Q: What surface does this minibinder cover on bile acid 7alpha-dehydratase from Clostridium scindens?

The target sequence is: MTLEERVEALEKELQEMKDIEAIKELKGKYFRCLDGKMWDELETTLSPNIVTSYSNGKLVFHSPKEVTDYLKSSMPKEEISMHMGHTPEITIDSETTATGRWYLEDRLIFTDGKYKDVGINGGAFYTDKYEKIDGQWYILETGYVRIYEEHFMRDPKIHITMNMHK

The 63-residue starting binder is: MAENYLDAMQELAENAVVMSDEELRRHLAAVAAEPSLKEYADLLYDEDGDFDLESARQLFRPH

Structure prediction before any mutation:
Amino acid sequence: MTLEERVEALEKELQEMKDIEAIKELKGKYFRCLDGKMWDELETTLSPNIVTSYSNGKLVFHSPKEVTDYLKSSMPKEEISMHMGHTPEITIDSETTATGRWYLEDRLIFTDGKYKDVGINGGAFYTDKYEKIDGQWYILETGYVRIYEEHFMRDPKIHITMNMHK
Amino acid sequence: MAENYLDAMQELAENAVVMSDEELRRHLAAVAAEPSLKEYADLLYDEDGDFDLESARQLFRPH
Repeated sequence: MTLEERVEALEKELQEMKDIEAIKELKGKYFRCLDGKMWDELETTLSPNIVTSYSNGKLVFHSPKEVTDYLKSSMPKEEISMHMGHTPEITIDSETTATGRWYLEDRLIFTDGKYKDVGINGGAFYTDKYEKIDGQWYILETGYVRIYEEHFMRDPKIHITMNMHK
Repeated sequence: MAENYLDAMQELAENAVVMSDEELRRHLAAVAAEPSLKEYADLLYDEDGDFDLESARQLFRPH
């Protein structure tokens, strides 16, 4: 192996490591924007070629705007959410494609309306596909399988003293 | 149909958004029939004592 061949191999390995870290940041940005209800910025995490589905394939979206419009309509200010992704397993499949698997831990609280003080906790496995367009990574497909989900009536003695969406 | 409440809650969590009204009522009835869930199930009814289908779709959607 020539010196030039070694440098090229090392540069390829370094690029794959950078791509893995960029994808971790991408998914983190997705969850931050979702929970912060930052819908315009959330849209920038999604590929223009995105195809994603919910409800066992019965609810399918074909653009970033369709996805963000759905999420916006289903997650109003009266619903506090936290989506925390953990322990990613990311594979670079090509220079422009990757797959990732994540644990999801999520918590939701209704702060007003009919379901005021109902809480929802759960866990899931995410399976995502990512693509790189003009040097930038995007979510191409995203979907999950629930591990568990629980609904509960919050103890009325537990008070929410801070809510960023009030 | 003798649906247990755990199966009904899973169906609601996965599909409530796209269920027909008749199908949604059936699953909500299975949840409401479980004695240990009485306080929770009371949230699923409207003022007239009928299931509140639109609010249930909001509660049992993909999160």

A: It covers strands, loops and neighbouring helices, where aromatic and aliphatic side chains mix with charged ones. All structures and binding effects here are inferred by computation, not observed.

Q: The first step mutates the binder with Y40L+S55G. Is it tighter or looser?

A: Neither; predicted affinity is similar, so the starting design stays. In helix 3, L40 still touches target H151 but loses tyrosine's hydrogen bond. In helix 4, G55 gives up side-chain contacts with target K114 and Y115, keeping its backbone bond to Y115.

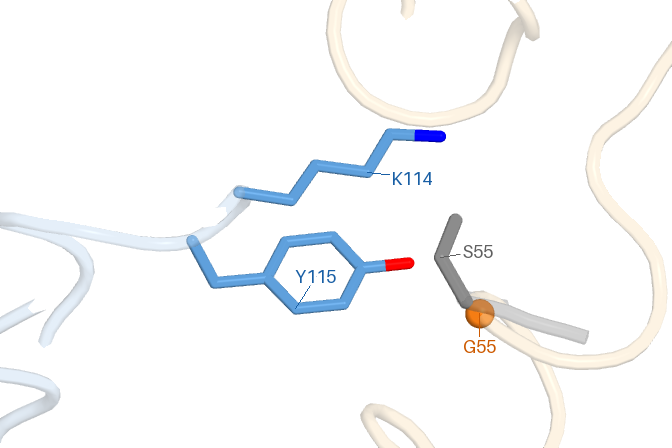
S55G beside target K114 and Y115, with the old side chain gray, the new orange and target residues blue. Only one of the repeated predictions is pictured each time, with dashes for its possible hydrogen bonds; the text follows the consensus of the predictions, so the two can differ.

Q: Does A2V+L6Q make it a weaker binder?

A: No, a slightly stronger one in prediction, and both mutations are kept. Neither loop position 2 nor position 6 in helix 1 steadily touches the target, before or after, so contacts don't explain the gain.

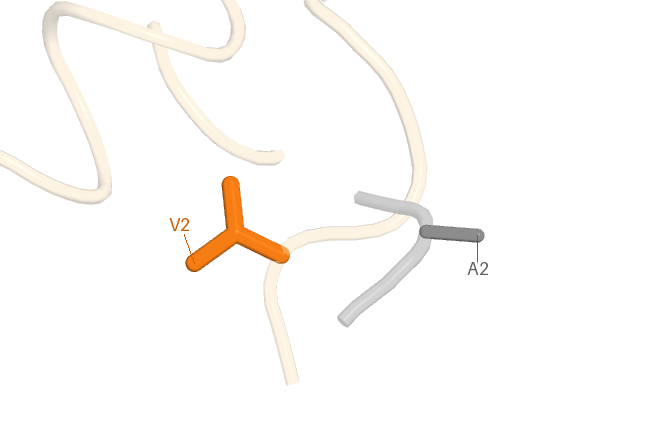
A2V, with the old binder laid onto the new pose.

Q: Would you expect V18Y+R61Q to destabilise the complex?

A: No, predicted stability is about the same, and neither is kept. Loop residue Y18 extends valine's contact with target K58 to S55 and L59, adding hydrogen bonds to the backbone. Q61 stays against target S74 but loses the salt bridge to E79, so the effects may cancel.

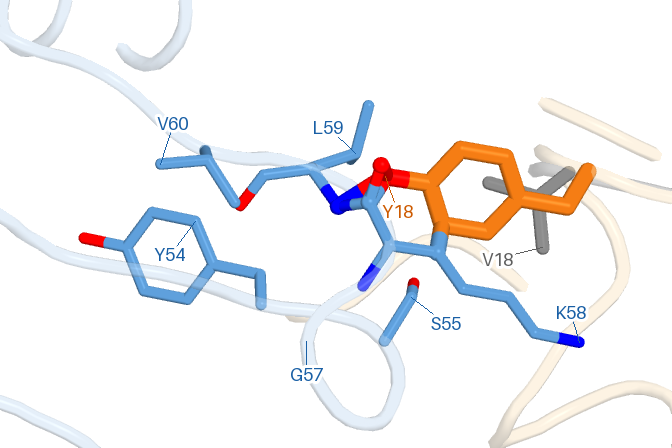
V18Y beside target S55, K58 and L59.

Q: Does Q58K+H63R improve binding, or is it a liability?

A: Neither; it's predicted to be neutral and is set aside. At the binder's tail, R63 adds contact with target M75 and a salt bridge to E79. K58 loses glutamine's hydrogen bonds to the backbone of target S73 and S74, perhaps offsetting that.

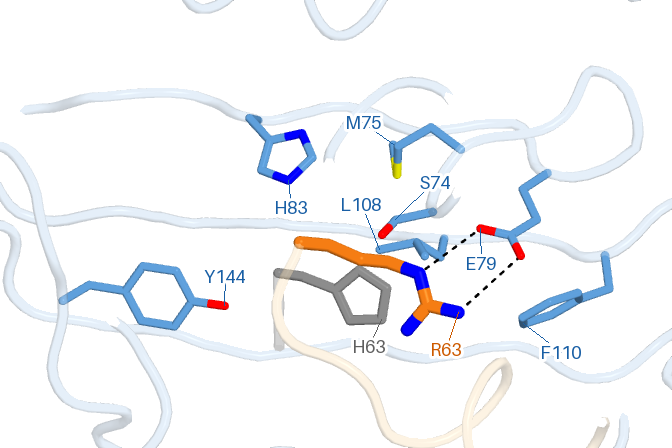
H63R among target M75, E79, H83 and L108.

Q: Is A13H+N15W+S55I tighter or looser than the best design so far?

A: Neither; modelled affinity is comparable, so nothing carries forward. In helix 1, H13 and W15 turn glancing contacts into packing, against target E149 and against N56 and K58 respectively. I55 still touches target K114 and Y115, without serine's hydrogen bonds.

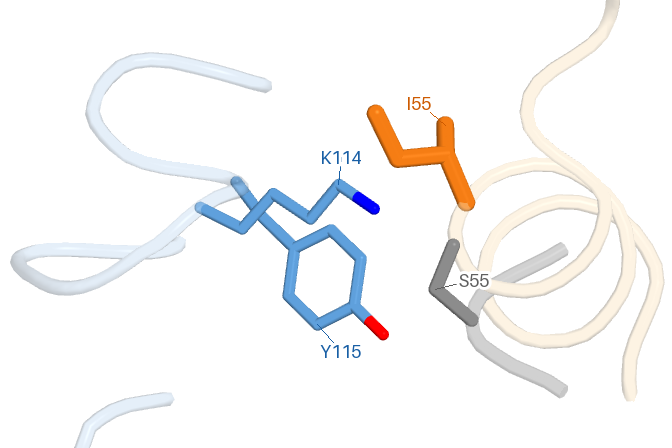
S55I beside target K114 and Y115.

Q: Does S55G+L59Y+H63R weaken binding?

A: No, predicted binding is stronger, and this becomes the best design so far. In helix 4, Y59 keeps leucine's contacts with target F110, Y115 and H151, reaches V118 and I120, and hydrogen-bonds to H151. A ring with a polar tip plausibly suits this largely hydrophobic patch. R63 again gains target M75 and E79, while G55 holds only its backbone bond. The other mutations appeared in neutral steps, which points toward L59Y without isolating it.

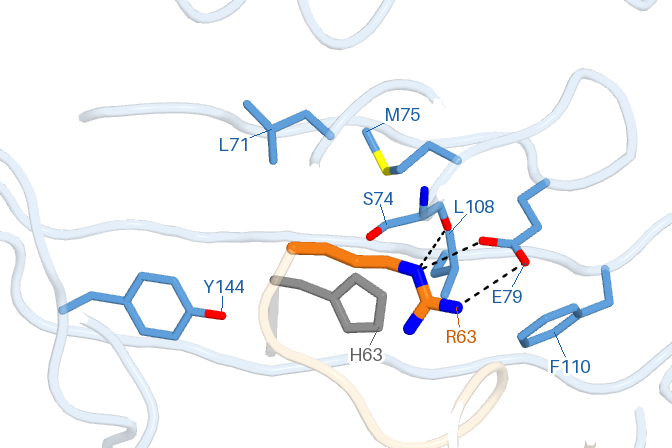
H63R among target S74, M75, E79 and L108.

Q: Should G55M+R61S destabilise the complex?

A: Yes, the complex is predicted to be less stable, so both are dropped. M55 trades a backbone bond for packing against target K114 and Y115. The short S61 only grazes target S74, where arginine packed and hydrogen-bonded, so lost reach may matter.

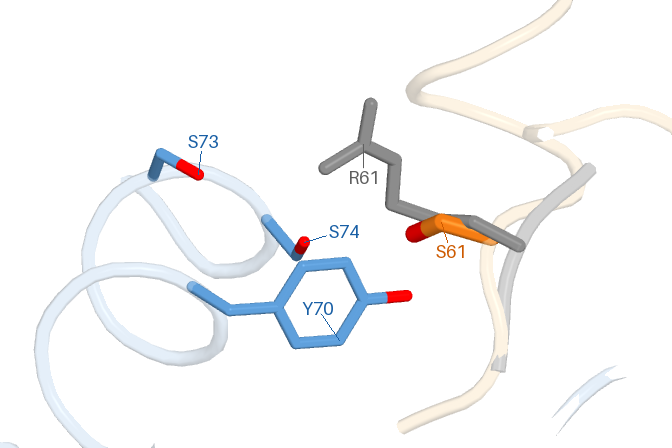
R61S near target Y70, S73 and S74.

Q: Is Y40R+P62I an improvement or a liability?

A: A large predicted liability, and it is discarded. Binder Y40 lay against target M153, while P62 touched target Y54 and bonded through its backbone to Y70. The variant cannot be placed reliably, so its contacts are unknown. Adding charge beside methionine or losing proline's rigidity could be responsible.

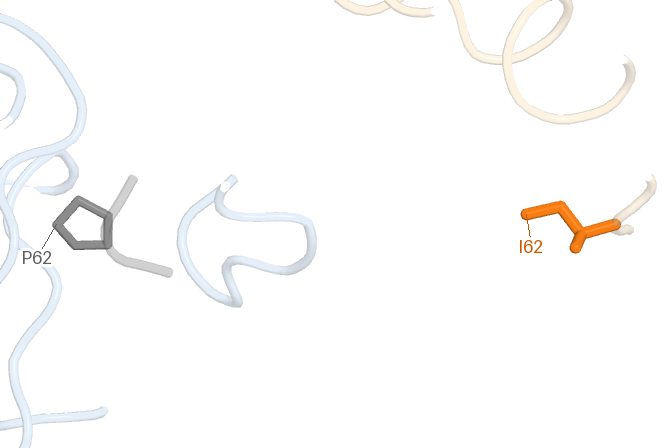
P62I, with the old binder laid onto the new pose.

Q: Does G55R+Y59V bind more tightly or more loosely?

A: Far more loosely, by prediction, and it isn't kept. No dependable bound arrangement emerges. Valine probably cannot span the patch around target F110 and I120 as tyrosine did, and R55 may repel target K114, but these effects aren't separated.

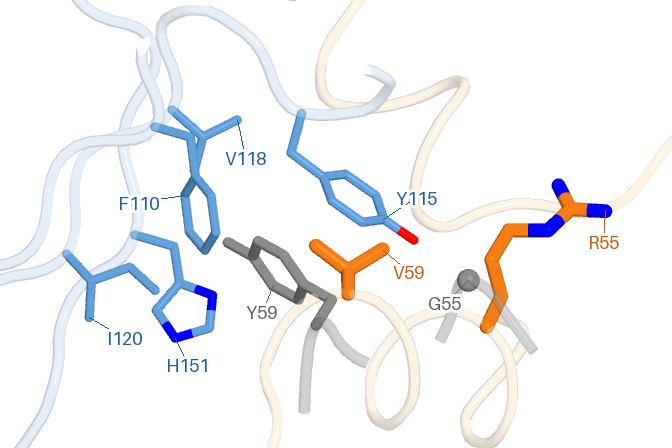
Y59V and G55R with target F110, Y115, V118, I120 and H151.

Q: Does V18E+P62Y make a weaker binder?

A: Yes, computed binding is weaker, so both are rejected. E18 adds target S55 to valine's contacts, and Y62 reaches beyond proline's to target S55 and L59. Meanwhile binder E14 and R63 lose backbone bonds to target S55 and Y144 respectively, suggesting that the added contacts displace useful ones.

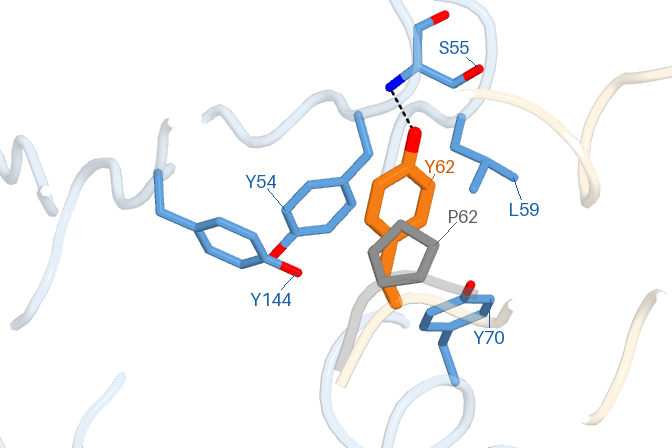
P62Y among target Y54, S55, L59 and Y70.

Q: Would you expect D42T+D46Y+P62V to destabilise the complex?

A: Yes, severe destabilisation is expected, and none is retained. T42 loses a marginal contact with target K114, while Y46 gains a backbone bond to it. V62 leaves target Y54 and Y70 for E79 and L108, which suggests a shifted tail without proving it the cause.

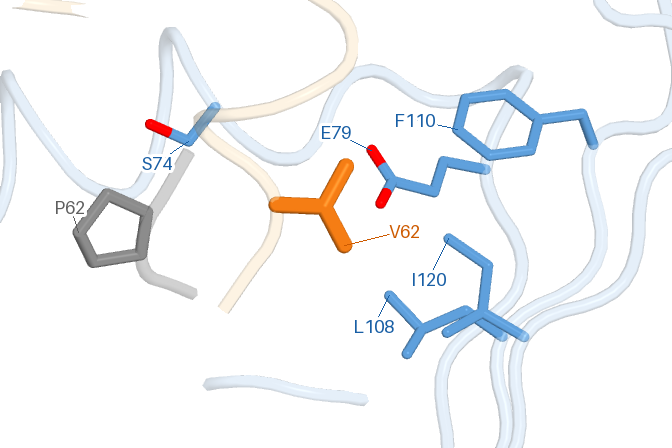
P62V near target E79 and L108, with the old binder laid onto the new pose.

Q: Does M9Q+L43M help or hurt?

A: It is predicted to hurt greatly and is dropped. Binder M9 rested on target H151, and L43 against target K114 and Y115. The new placement is too uncertain to read, though added polarity at 9 or altered shape at 43 might disrupt that packing.

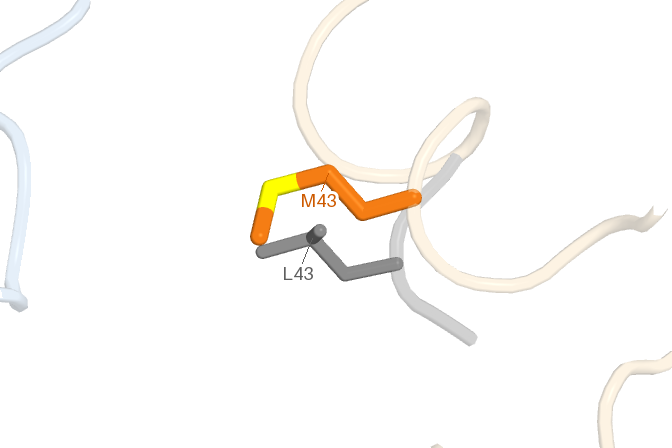
L43M, with the old binder laid onto the new pose.

Q: Is A13S+Y40L a tighter or a looser binder?

A: Tighter in prediction, making it the best design so far. S13 offers a hydroxyl that hydrogen-bonds to target E149, which alanine only brushed. L40 preserves the contact with target M153, and binder E39 joins it there. The new bond may help, but neither mutation appears alone.

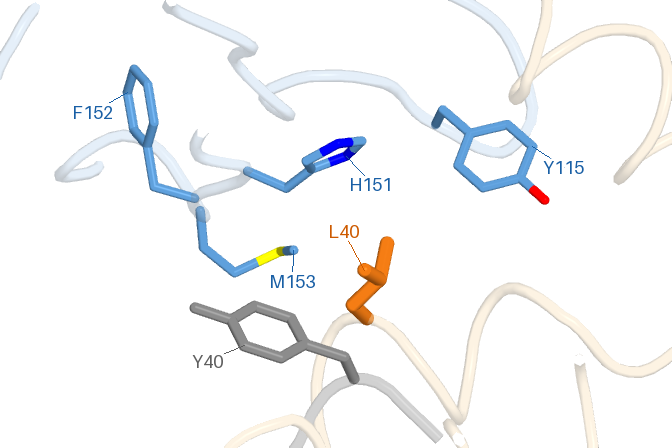
Y40L near target Y115, H151, F152 and M153.

Q: Does V17M+L40F weaken binding?

A: No, predicted binding is essentially unchanged, and neither is adopted. Loop residue M17 settles against target L59, which valine hardly reached, but F40 only skims target M153, where leucine packed. One contact seems to replace another.

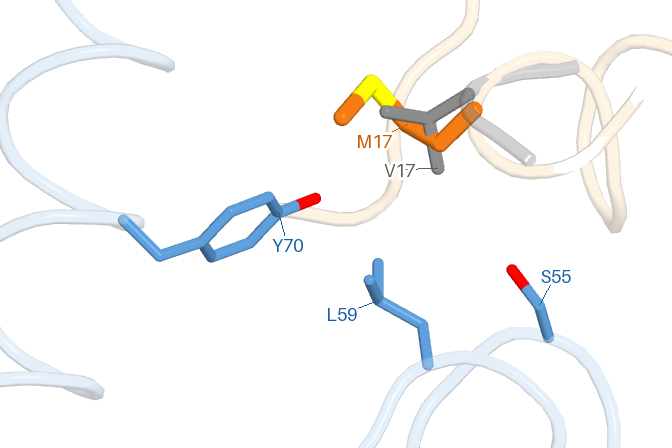
V17M near target S55, L59 and Y70.

Q: Is S13R+E14Q likely to destabilise the complex?

A: No, modelled stability holds about level, so the best design so far stays. R13 replaces serine's hydrogen bond to target E149 with a salt bridge, but approaches target R146, whose positive charge may cancel the benefit. Q14 keeps the backbone bond to target S55 and also touches N56.

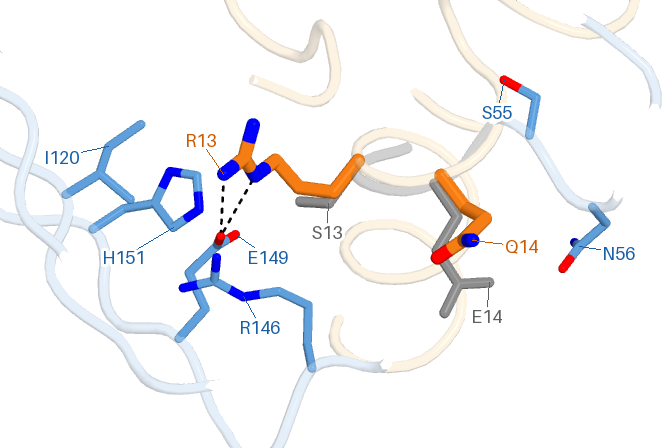
S13R and E14Q with target S55, N56, R146 and E149.

Q: Does L43V+R63T improve binding, or is it a liability?

A: It's a major predicted liability and is discarded, with no trustworthy placement on the target. Both side chains become shorter. V43 may fall short of target Y115 and M153, which leucine touched, and T63 cannot reproduce arginine's salt bridge to target E79.

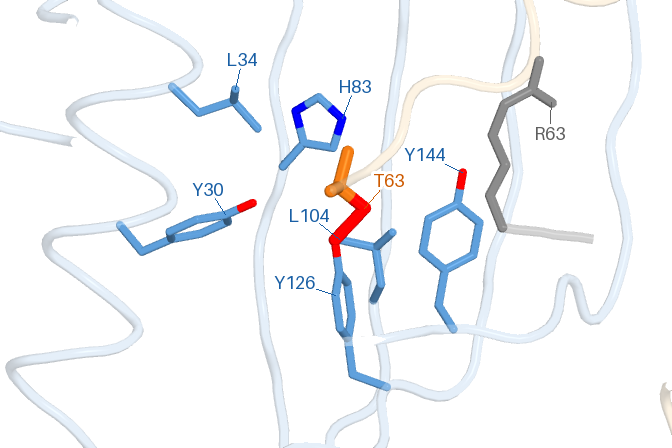
R63T near target H83 and Y144, with the old binder laid onto the new pose.

Q: Is Q58L+R63N tighter or looser?

A: Much looser, as modelled, so neither is kept. L58 touches target P76 but loses glutamine's hydrogen bond to the S73 backbone. N63 retains backbone bonds to target H83 and Y144, yet loses L108 and makes only a hydrogen bond to E79. Arginine's length and charge may both matter.

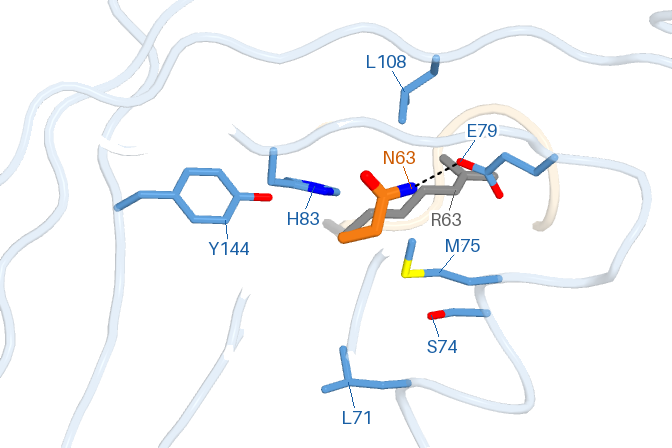
R63N among target M75, E79, H83, L108 and Y144.

Q: Does E39I+A56F make a weaker binder?

A: Yes, far weaker in prediction, and it is rejected. Binder E39 lay against target M153, and A56 scarcely met target Y115. Phenylalanine might crowd helix 4, but without a reliable bound structure that remains a guess.

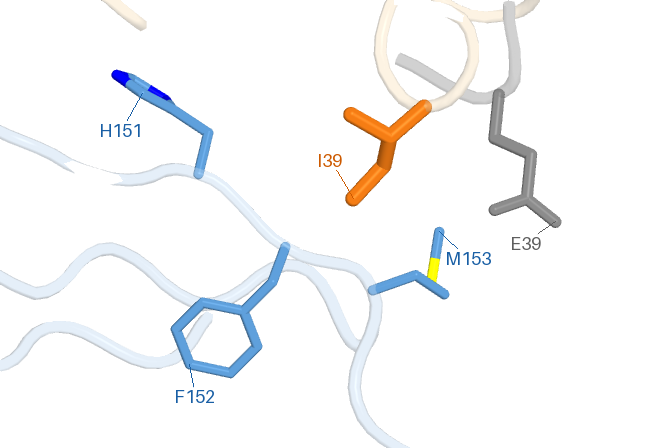
E39I with target H151, F152 and M153.

Q: Which design is best overall?

A: The one carrying A2V+L6Q+A13S+Y40L+S55G+L59Y+H63R. Its predicted binding is far better than the starting design's, with moderate confidence in the interface.

Its sequence is: MVENYQDAMQELSENAVVMSDEELRRHLAAVAAEPSLKELADLLYDEDGDFDLEGARQYFRPR

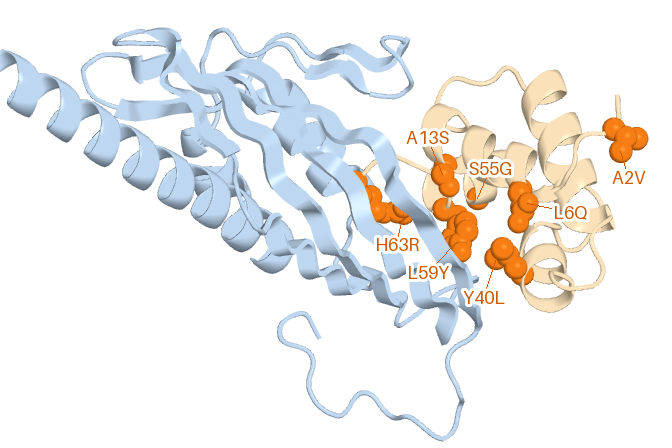
The final complex, with the target pale blue, the binder pale orange and side chains that differ from the start as orange spheres.

Q: What does this target want from a binder?

A: The predictions favor tyrosine at binder position 59, against target F110, Y115, V118, I120 and H151, together with a long, positive side chain at 63 that reaches target M75, L108 and E79. Binder P62 appears to position that tail, with R61 against target S74. Elsewhere, they favor hydrophobic packing from binder M9, L40 and L43 across target H151, M153 and Y115, and a small hydrogen-bond donor at 13 facing target E149.

They caution against replacing binder P62 or L43, putting short side chains at 59 or 63, and introducing arginine at 40 or 55 or bulk at 56, although each warning comes from combined mutations. Extra contacts around binder positions 15 to 18 bring no predicted gain in these combinations, so a new contact is best weighed against whatever the design loses with it.